Designing a minibinder for ribosomal protein L29

The target was protein L29 from Thermogemmatispora, a component of the large, 50S subunit of the ribosome. Its binding site was mostly helical, with hydrophobic patches set among charged side chains.

The target sequence was: MYESEIARLRKRLEDEYEAARRGLTGLAAGAAQHRFITARIRNMERCHKRLAQLVGEERATAIALEVWRAR

The starting binder, 93 residues long, was: SEEAIVDFVVELINELSEEIKKEVIKALKKVAESPSKETLEDFRKELKRLITKSGGGEIFRLGALYELVSHRYPEKLLFEVLKKAYEKLEEEQ

In silico complex, binder last:
């Protein structure tokens, strides 16, 4: 029922986190990279809020921790 | 630039909930005032602890901060960044 949306949101979290992680290597290059990384983090926060609506805060937090640890 | 990194660190910390922000600043003070491999590692451990304590939304901000201080930046740069970030955060209090 919500499983495909949960899978898409998890995938988006993974992709945004990887983009943010790669952006950190360029952060010393300037403010444009700062804004790029901040945008990725805000997208991850939006995805987390949507996950919490679908599966509850505890499960959404578990998913977020899985994404962080898997990096 | 060093300043871009400092600004990012300050932003990450300022966007945290008040409870977590206070704990991060407390840990940051220790490494900023006594920079060493040991105090830097203690800061990394505290960030890791806070990641598991925080609500899901803050995991990514704390995770970005953890990744930044665990990254292969030269230690001299990290110490200067952390010192300046602490100074800016204290000025805002």
């Amino acid at each position: 029922m919500y499983e495909s949306e949960i899978a898409r949101l998890r995938k988006r979290l993974e992709d945004e986190y990887e983009a943010a992680r790669r952006g950190l290597t360029g952060l010393a290059a300037g403010a444009a990279q700062h804004r790029f990384i901040t945008a990725r983090i805000r997208n991850m926060e939006r995805c987390h809020k949507r996950l919490a609506q679908l599966v509850g805060e505890e499960r959404a937090t578990a998913i977020a921790l899985e994404v962080w640890r898997a990096r | 630039s060093e300043e871009a990194i400092v600004d990012f660190v300050v932003e990450l910390i300022n966007e945290l909930s008040e409870e977590i922000k206070k704990e991060v600043i407390k840990a940051l003070k220790k490494v900023a005032e006594s920079p060493s491999k040991e105090t830097l590692e203690d800061f990394r451990k505290e960030l890791k602890r806070l990641i598991t304590k925080s609500g899901g939304g803050e995991i990514f901000r704390l995770g970005a901060l953890y990744e930044l201080v665990s990254h292969r930046y030269p230690e001299k740069l990290l110490f200067e960044v952390l010192k300046k970030a602490y100074e800016k955060l204290e000025e805002e209090q």

All structures were modelled, and each mutation's effect on binding was computed from them rather than measured.

At the start, the binder's first helix lay against target Leu27, His34 and Ile37, and its third met target Trp68. Its fourth ran across the site, from target His48 past Ile41 to Leu24.

The first design made three mutations in the binder's first helix: Ile5Ala, Phe8Thr and Leu12Met. Ile5 had rested on target Leu27 and Ala28, and Phe8 on Leu24, Leu27, His34 and Ile37, while Leu12 had grazed Ile41. Predicted affinity was lower than at the start. Met12 reached target Ile41, but Ala5 had no steady partner and Thr8 offered only a hydrogen bond to His34, probably a poor trade for the lost hydrophobic cover.

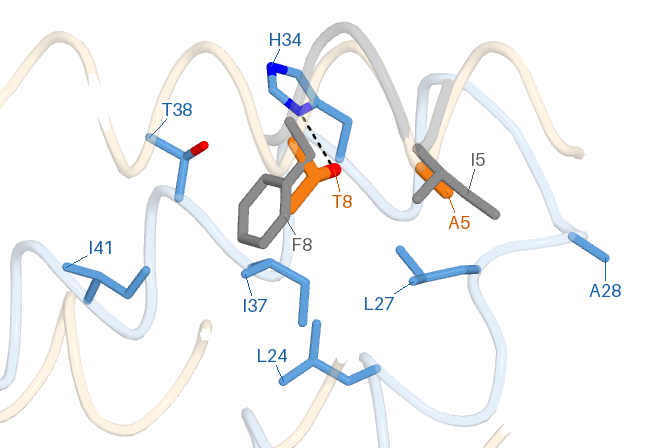
Phe8Thr and Ile5Ala are shown near target Leu27, Ala28 and His34, with old side chains gray, new ones orange and target residues blue. Only one of the repeated predictions is pictured each time, with dashes for its possible hydrogen bonds; the text follows the consensus of the predictions, so the two can differ.

Next, again from the start, came Lys48Arg, Ser54Asp and Gly57Ala. Binder Lys48 had leaned on target Trp68, Ser54 had brushed Thr61, and the Gly57 backbone had hydrogen-bonded to His48. The mutations were predicted to destabilize the complex greatly. The binder could not be placed reliably, so there were no contacts to explain why.

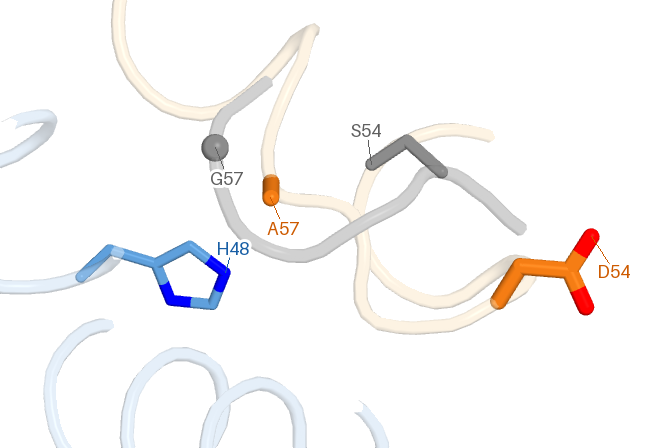
Gly57Ala and Ser54Asp are overlaid on the starting pose, with target His48 drawn.

Another design combined Asp7Tyr, Ala64Trp and Tyr66Phe. Binder Asp7 had just reached target His34, binder Ala64 had skimmed Leu24 and Ile41, and Tyr66 had lain against Trp68. Predicted affinity was far lower, with no dependable binding arrangement. Tryptophan may have been too bulky for the alanine's space, though it was not tested alone.

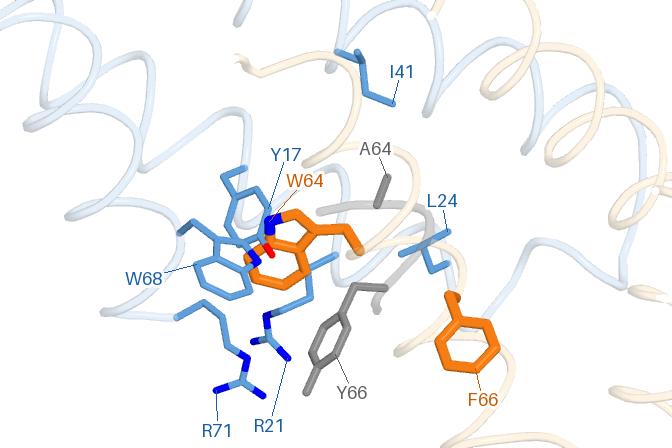
Ala64Trp and Tyr66Phe are superimposed on the starting pose beside target Leu24, Ile41 and Trp68.

The starting binder then received Phe8Leu, Phe60Tyr and Arg61Trp. Phe8 had covered the patch around target Leu27. On the binder's fourth helix, Phe60 had sat among target Leu13, Met44 and Ala64, while Arg61 had touched Ile41 and paired with Glu45, close to the positive Arg42. Predicted affinity was higher, and this became the running best. Leu8 kept most of its patch, Tyr60 added a hydrogen bond to target His48, and Trp61 spread over target Thr38, Ile41, Arg42 and Glu45, hydrogen-bonding to the last. The added hydroxyl, broader packing and relief of charge repulsion could each have contributed.

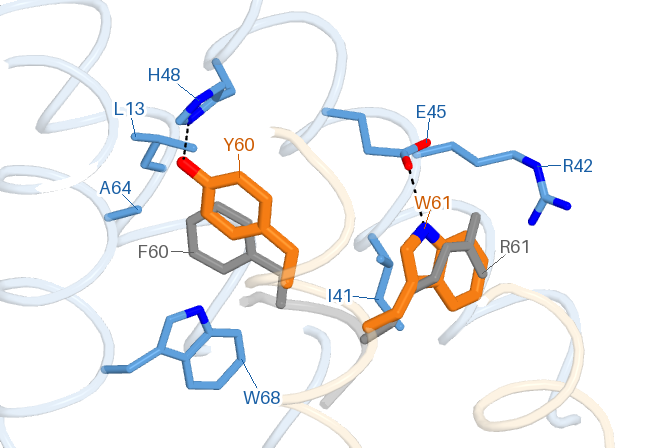
Phe60Tyr and Arg61Trp appear with target Ile41, Arg42, Glu45 and His48.

On that background, Thr52Glu changed a third-helix residue that had made no lasting contact with the target. It was predicted to stabilize the complex and was carried forward. Glu52 formed a salt bridge with target Arg69, suggesting that the longer, acidic side chain reached a charge that threonine could not use.

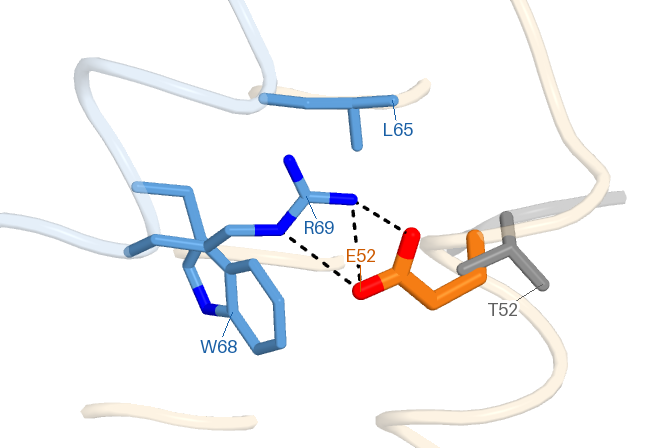
Thr52Glu is shown beside target Leu65, Trp68 and Arg69.

Then came Ala4Val, Ile51Arg and Trp61Val. Binder Ala4 had grazed target Leu27, Ile51 had rested on Trp68, and Trp61 had covered the surface from Thr38 to Glu45. Against the running best, predicted affinity was much lower. Arg51 lay on target Leu65 and Trp68, but both valines made only glancing contact, and binder Glu52 lost its salt bridge. Removing the large ring and placing a positive charge near target Arg69 were both plausible costs.

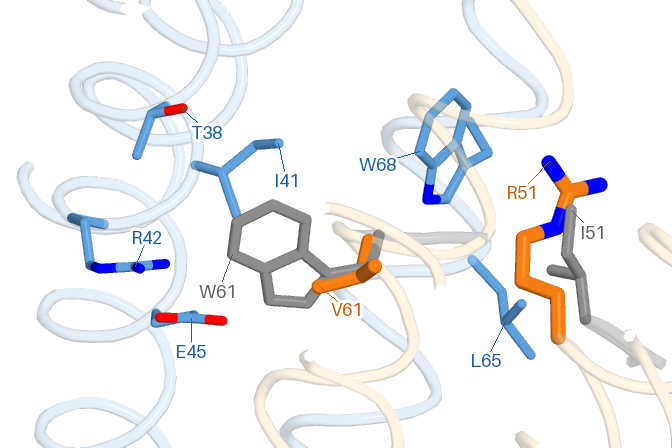
Trp61Val and Ile51Arg are drawn with target Ile41, Glu45, Leu65 and Trp68.

The next design carried Trp61Phe, Gly63Asp and Arg72Gln. Binder Trp61 had hydrogen-bonded to target Glu45, Gly63 had lightly touched Tyr17 and Trp68, and Arg72 had brushed Thr25. This set was predicted to destabilize the complex strongly. Phe61 covered only target Ile41 and Glu45, without the hydrogen bond, and Gln72 had no steady partner. Asp63 met target Tyr17 and hydrogen-bonded to Trp68, but that may not have repaid the cost of taking a charge out of water.

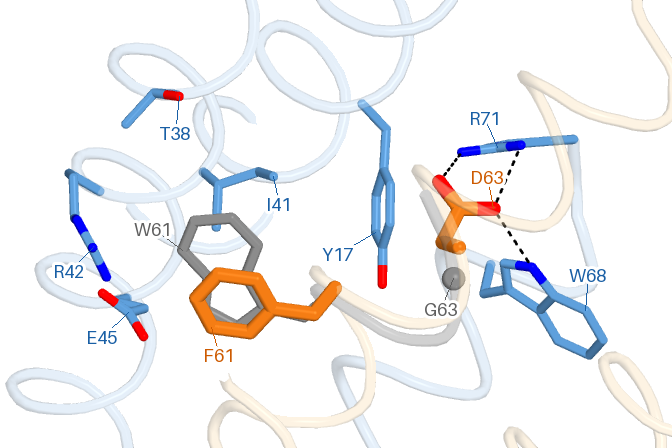
Trp61Phe and Gly63Asp appear among target Tyr17, Ile41, Glu45 and Trp68.

Arg72His, on its own, replaced the binder loop residue that had skimmed target Thr25. Predicted affinity was lower. His72 settled on target Leu24 and hydrogen-bonded to Thr25, yet binder Glu67 let go of target Tyr17, and Ile5 of Ala28. The local gain apparently disturbed more useful contacts elsewhere.

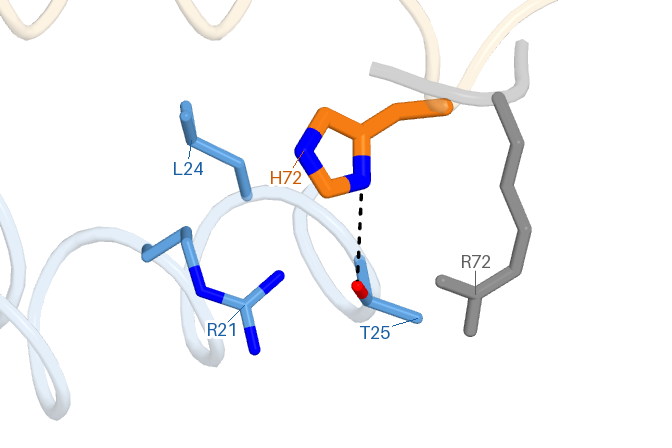
Arg72His is shown near target Arg21, Leu24 and Thr25.

Ser1Glu altered the binder's first residue, whose backbone had hydrogen-bonded to that of target Leu27 and Ala28. The mutation was predicted to destabilize the complex. Glu1 only grazed target Ala29, and the backbone bonds disappeared, as did the salt bridge from binder Glu67 to target Arg21. Changing the side chain seemed to have unseated the main chain.

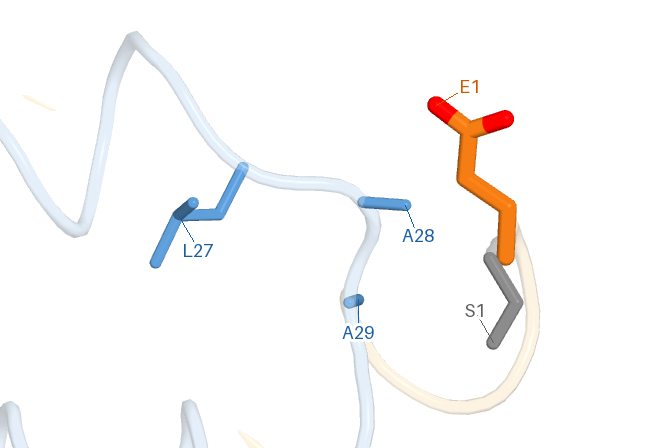
Ser1Glu is drawn beside target Leu27, Ala28 and Ala29.

Ala4Leu, Glu67Asp and Tyr73Phe followed. Binder Ala4 had lain at the edge of target Leu27, Glu67 had engaged Tyr17 and Arg21, and Tyr73 had hydrogen-bonded to the Leu24 backbone. Predicted affinity came out lower. Leu4 packed against target Leu27, but Asp67 kept only the hydrogen bond to Tyr17, and Phe73 moved to Ala28. The shorter acid and the missing hydroxyl were both possible causes.

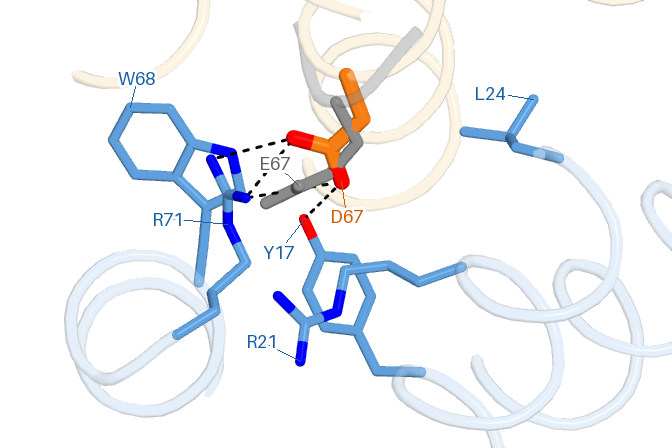
Glu67Asp appears with target Tyr17, Arg21 and Arg71.

In the next design, Leu8Phe and Trp61Arg restored two starting residues, alongside Ile51Val. Leu8 had touched target Leu27, His34 and Ile37, Trp61 the surface around Ile41, and Ile51 the ring of Trp68. Predicted affinity was far lower than for the running best. Val51 held its contact, but Phe8 missed target Leu27. Arg61 paired with target Glu45 again, probably at the price of narrower packing and repulsion from Arg42.

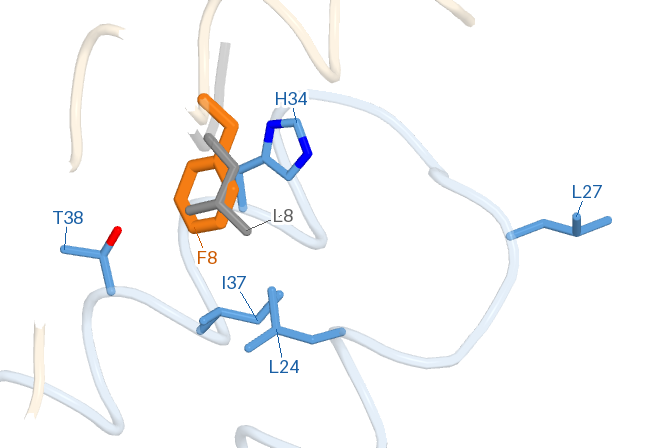
Leu8Phe is shown with target Leu27, His34 and Ile37.

Leu8Phe was also tried with Tyr60Phe and Tyr66Lys. Binder Leu8 had sat on the same patch, Tyr60 had hydrogen-bonded to target His48, and Tyr66 had leaned on Trp68. Together they were predicted to destabilize the complex. Phe8 exchanged target Leu27 for Leu24, Phe60 kept its packing without the hydrogen bond, and Lys66 scarcely reached Trp68. The loss of either tyrosine could have mattered.

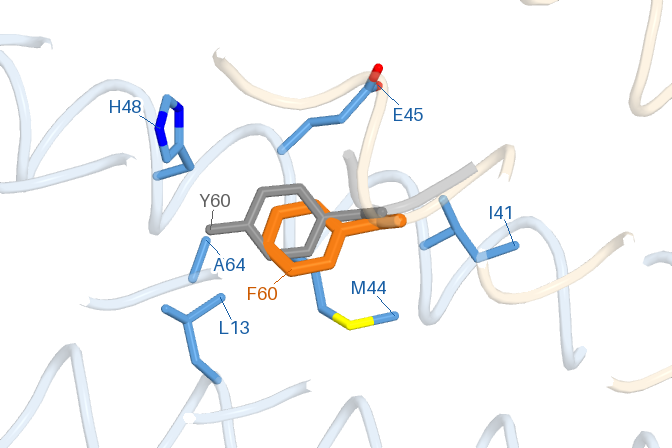
Tyr60Phe is drawn among target Leu13, Met44, His48 and Ala64.

Three binder acids changed in Asp7Glu, Glu11Met and Glu67Asp. Asp7 had brushed target His34, Glu11 had hydrogen-bonded to it and touched Thr38, and Glu67 had spanned Tyr17 and Arg21. The result was lower predicted affinity. Glu7 stayed peripheral, Met11 traded the hydrogen bond for packing on target His34 and Ile37, and Asp67 again fell short of Arg21. Those polar losses, with looser contact at the binder's N-terminus, likely outweighed the new packing.

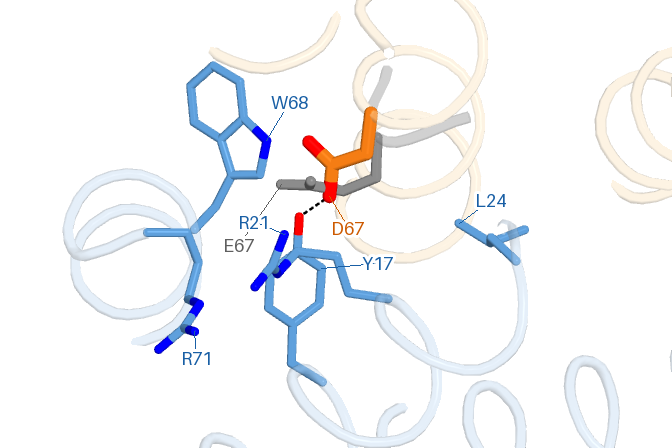
Glu67Asp is shown near target Tyr17, Arg21 and Leu24.

Ala4Glu, Gly57Thr and Ala64Ile enlarged three small binder residues. Ala4 had grazed target Leu27, Gly57 had skimmed Glu45 and His48, and binder Ala64 had touched Ile41. The combination was predicted to stabilize the complex and became the running best. Glu4 lay along target Leu27, Gly30 and Ala31 and hydrogen-bonded to His34. Thr57 met target Glu45, His48 and Lys49, while Ile64 reached Tyr17 and Ala20 as well as Ile41. Filling these spaces presumably outweighed the loss of binder Glu67's salt bridge to target Arg21, though no single mutation could be credited.

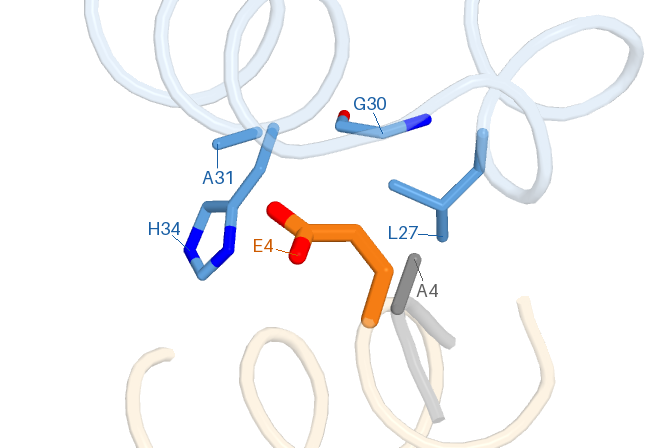
Ala4Glu appears beside target Leu27, Gly30, Ala31 and His34.

From there came Glu11Leu, Trp61Asp and Gly63Leu. Each old residue had made a hydrogen bond to the target: Glu11 to His34, Trp61 to Glu45, and the Gly63 backbone to Tyr17. Predicted affinity was lower. Leu63 found target Trp68, but those bonds were gone, Leu11 made little contact, and Asp61 sat near target Glu45, where the like charges probably repelled.

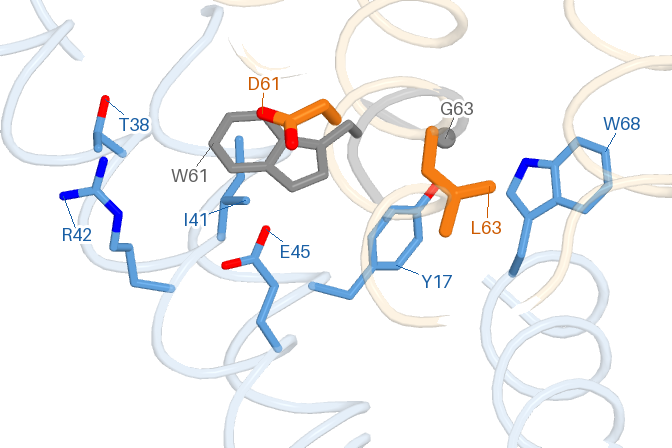
Trp61Asp and Gly63Leu are drawn with target Tyr17, Glu45 and Trp68.

Another design joined Glu52Val, Tyr60Phe and Trp61Arg. Binder Glu52 had paired with target Arg69, Tyr60 had bonded to His48, and Trp61 had covered Ile41, Arg42 and Glu45. These mutations were predicted to destabilize the complex. Val52 hardly reached the target, and Phe60 packed without a hydrogen bond. A salt bridge from Arg61 to target Glu45 was apparently too little compensation.

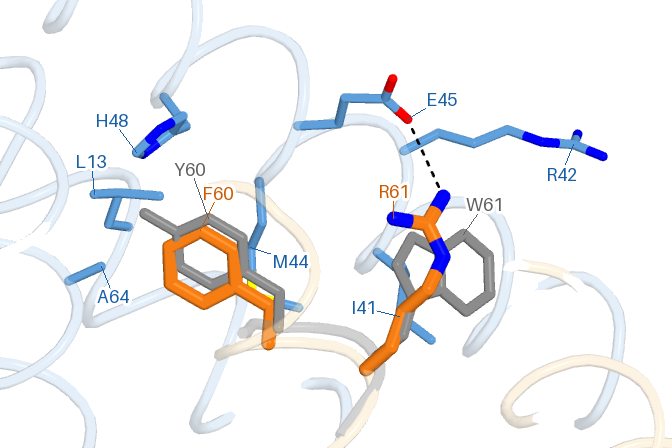
Tyr60Phe and Trp61Arg appear with target Ile41, Arg42, Glu45 and His48.

Ser1Met, Trp61Ser and Tyr73Met came next. Binder Ser1 and Tyr73 had hydrogen-bonded to the target backbone at Ala28 and Leu24, and Trp61 had lain over the Ile41 patch. Predicted affinity was lower than for the running best. Met1 touched target Gly30, but Ser61 and Met73 made only faint contact. Losing the ring and the backbone bonds probably contributed, as may the loss of binder Glu52's salt bridge.

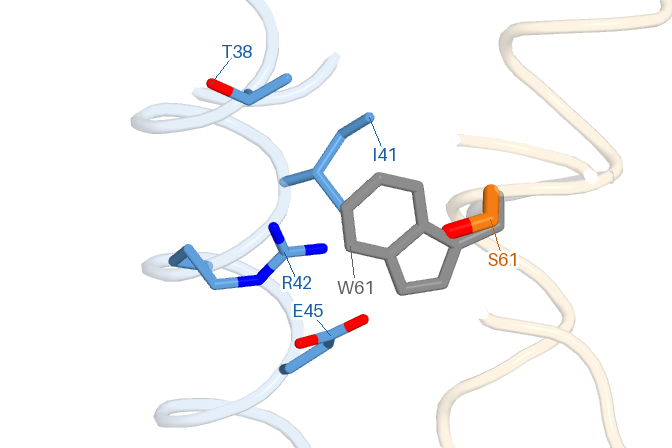
Trp61Ser is shown near target Thr38, Ile41, Arg42 and Glu45.

Glu67His replaced a binder residue that had hydrogen-bonded to target Tyr17, rested on Tyr17 and Arg21, and paired with Arg71. Predicted affinity was essentially unchanged, and the running best stayed. His67 kept the hydrogen bond and lay against all three target residues, suggesting that reach and hydrogen bonding mattered more here than negative charge.

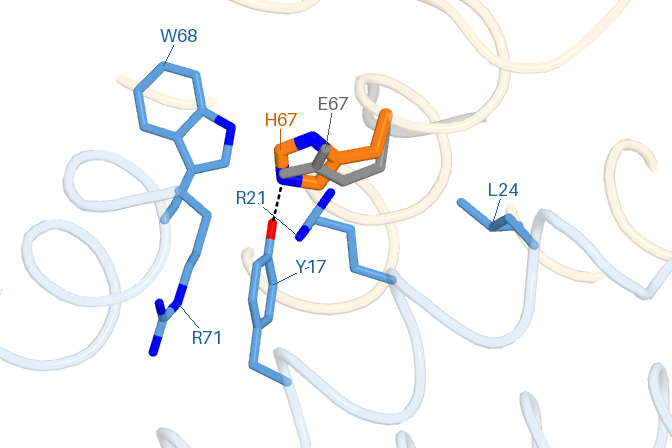
Glu67His is drawn with target Tyr17, Arg21 and Arg71.

The best design overall carried Ala4Glu, Phe8Leu, Thr52Glu, Gly57Thr, Phe60Tyr, Arg61Trp and Ala64Ile. Its interface was modelled with confidence, and its predicted affinity was far higher than that of the starting binder.

Its sequence was: SEEEIVDLVVELINELSEEIKKEVIKALKKVAESPSKETLEDFRKELKRLIEKSGGTEIYWLGILYELVSHRYPEKLLFEVLKKAYEKLEEEQ

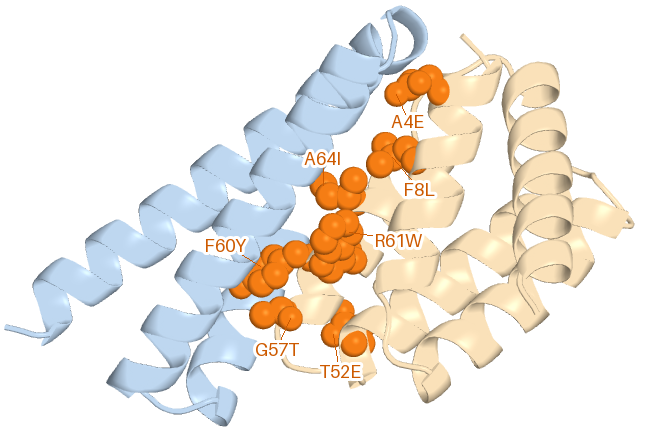
The whole final complex is shown with the target pale blue, the binder pale orange and side chains that differ from the start as orange spheres.

What the predictions favored was a fourth helix that combined close packing with hydrogen bonds. Binder Tyr60 suited the pocket by target Met44 and His48, and Trp61 suited the mixed surface of Ile41, Arg42 and Glu45. Every design that replaced Trp61 had lower predicted affinity, although each carried other mutations too. Around this pair, the preferred binder had medium-sized, branched residues at 57 and 64, glycine at 63, an aromatic ring at 66 for target Trp68, and a polar residue at 67 long enough to lie on target Tyr17 and Arg21.

Toward the edges, the predictions favored glutamate at binder position 52 opposite target Arg69, the only gain traced to a single mutation. They also favored hydrophobic residues at 5 and 8 against target Leu27, glutamates at 4 and 11 for target His34, and keeping Ser1 and Tyr73 with their bonds to the target backbone. They argued against small or charged residues at binder position 61, aspartate at 67, possibly a very bulky residue at 64, and new loop contacts that came at the expense of established ones.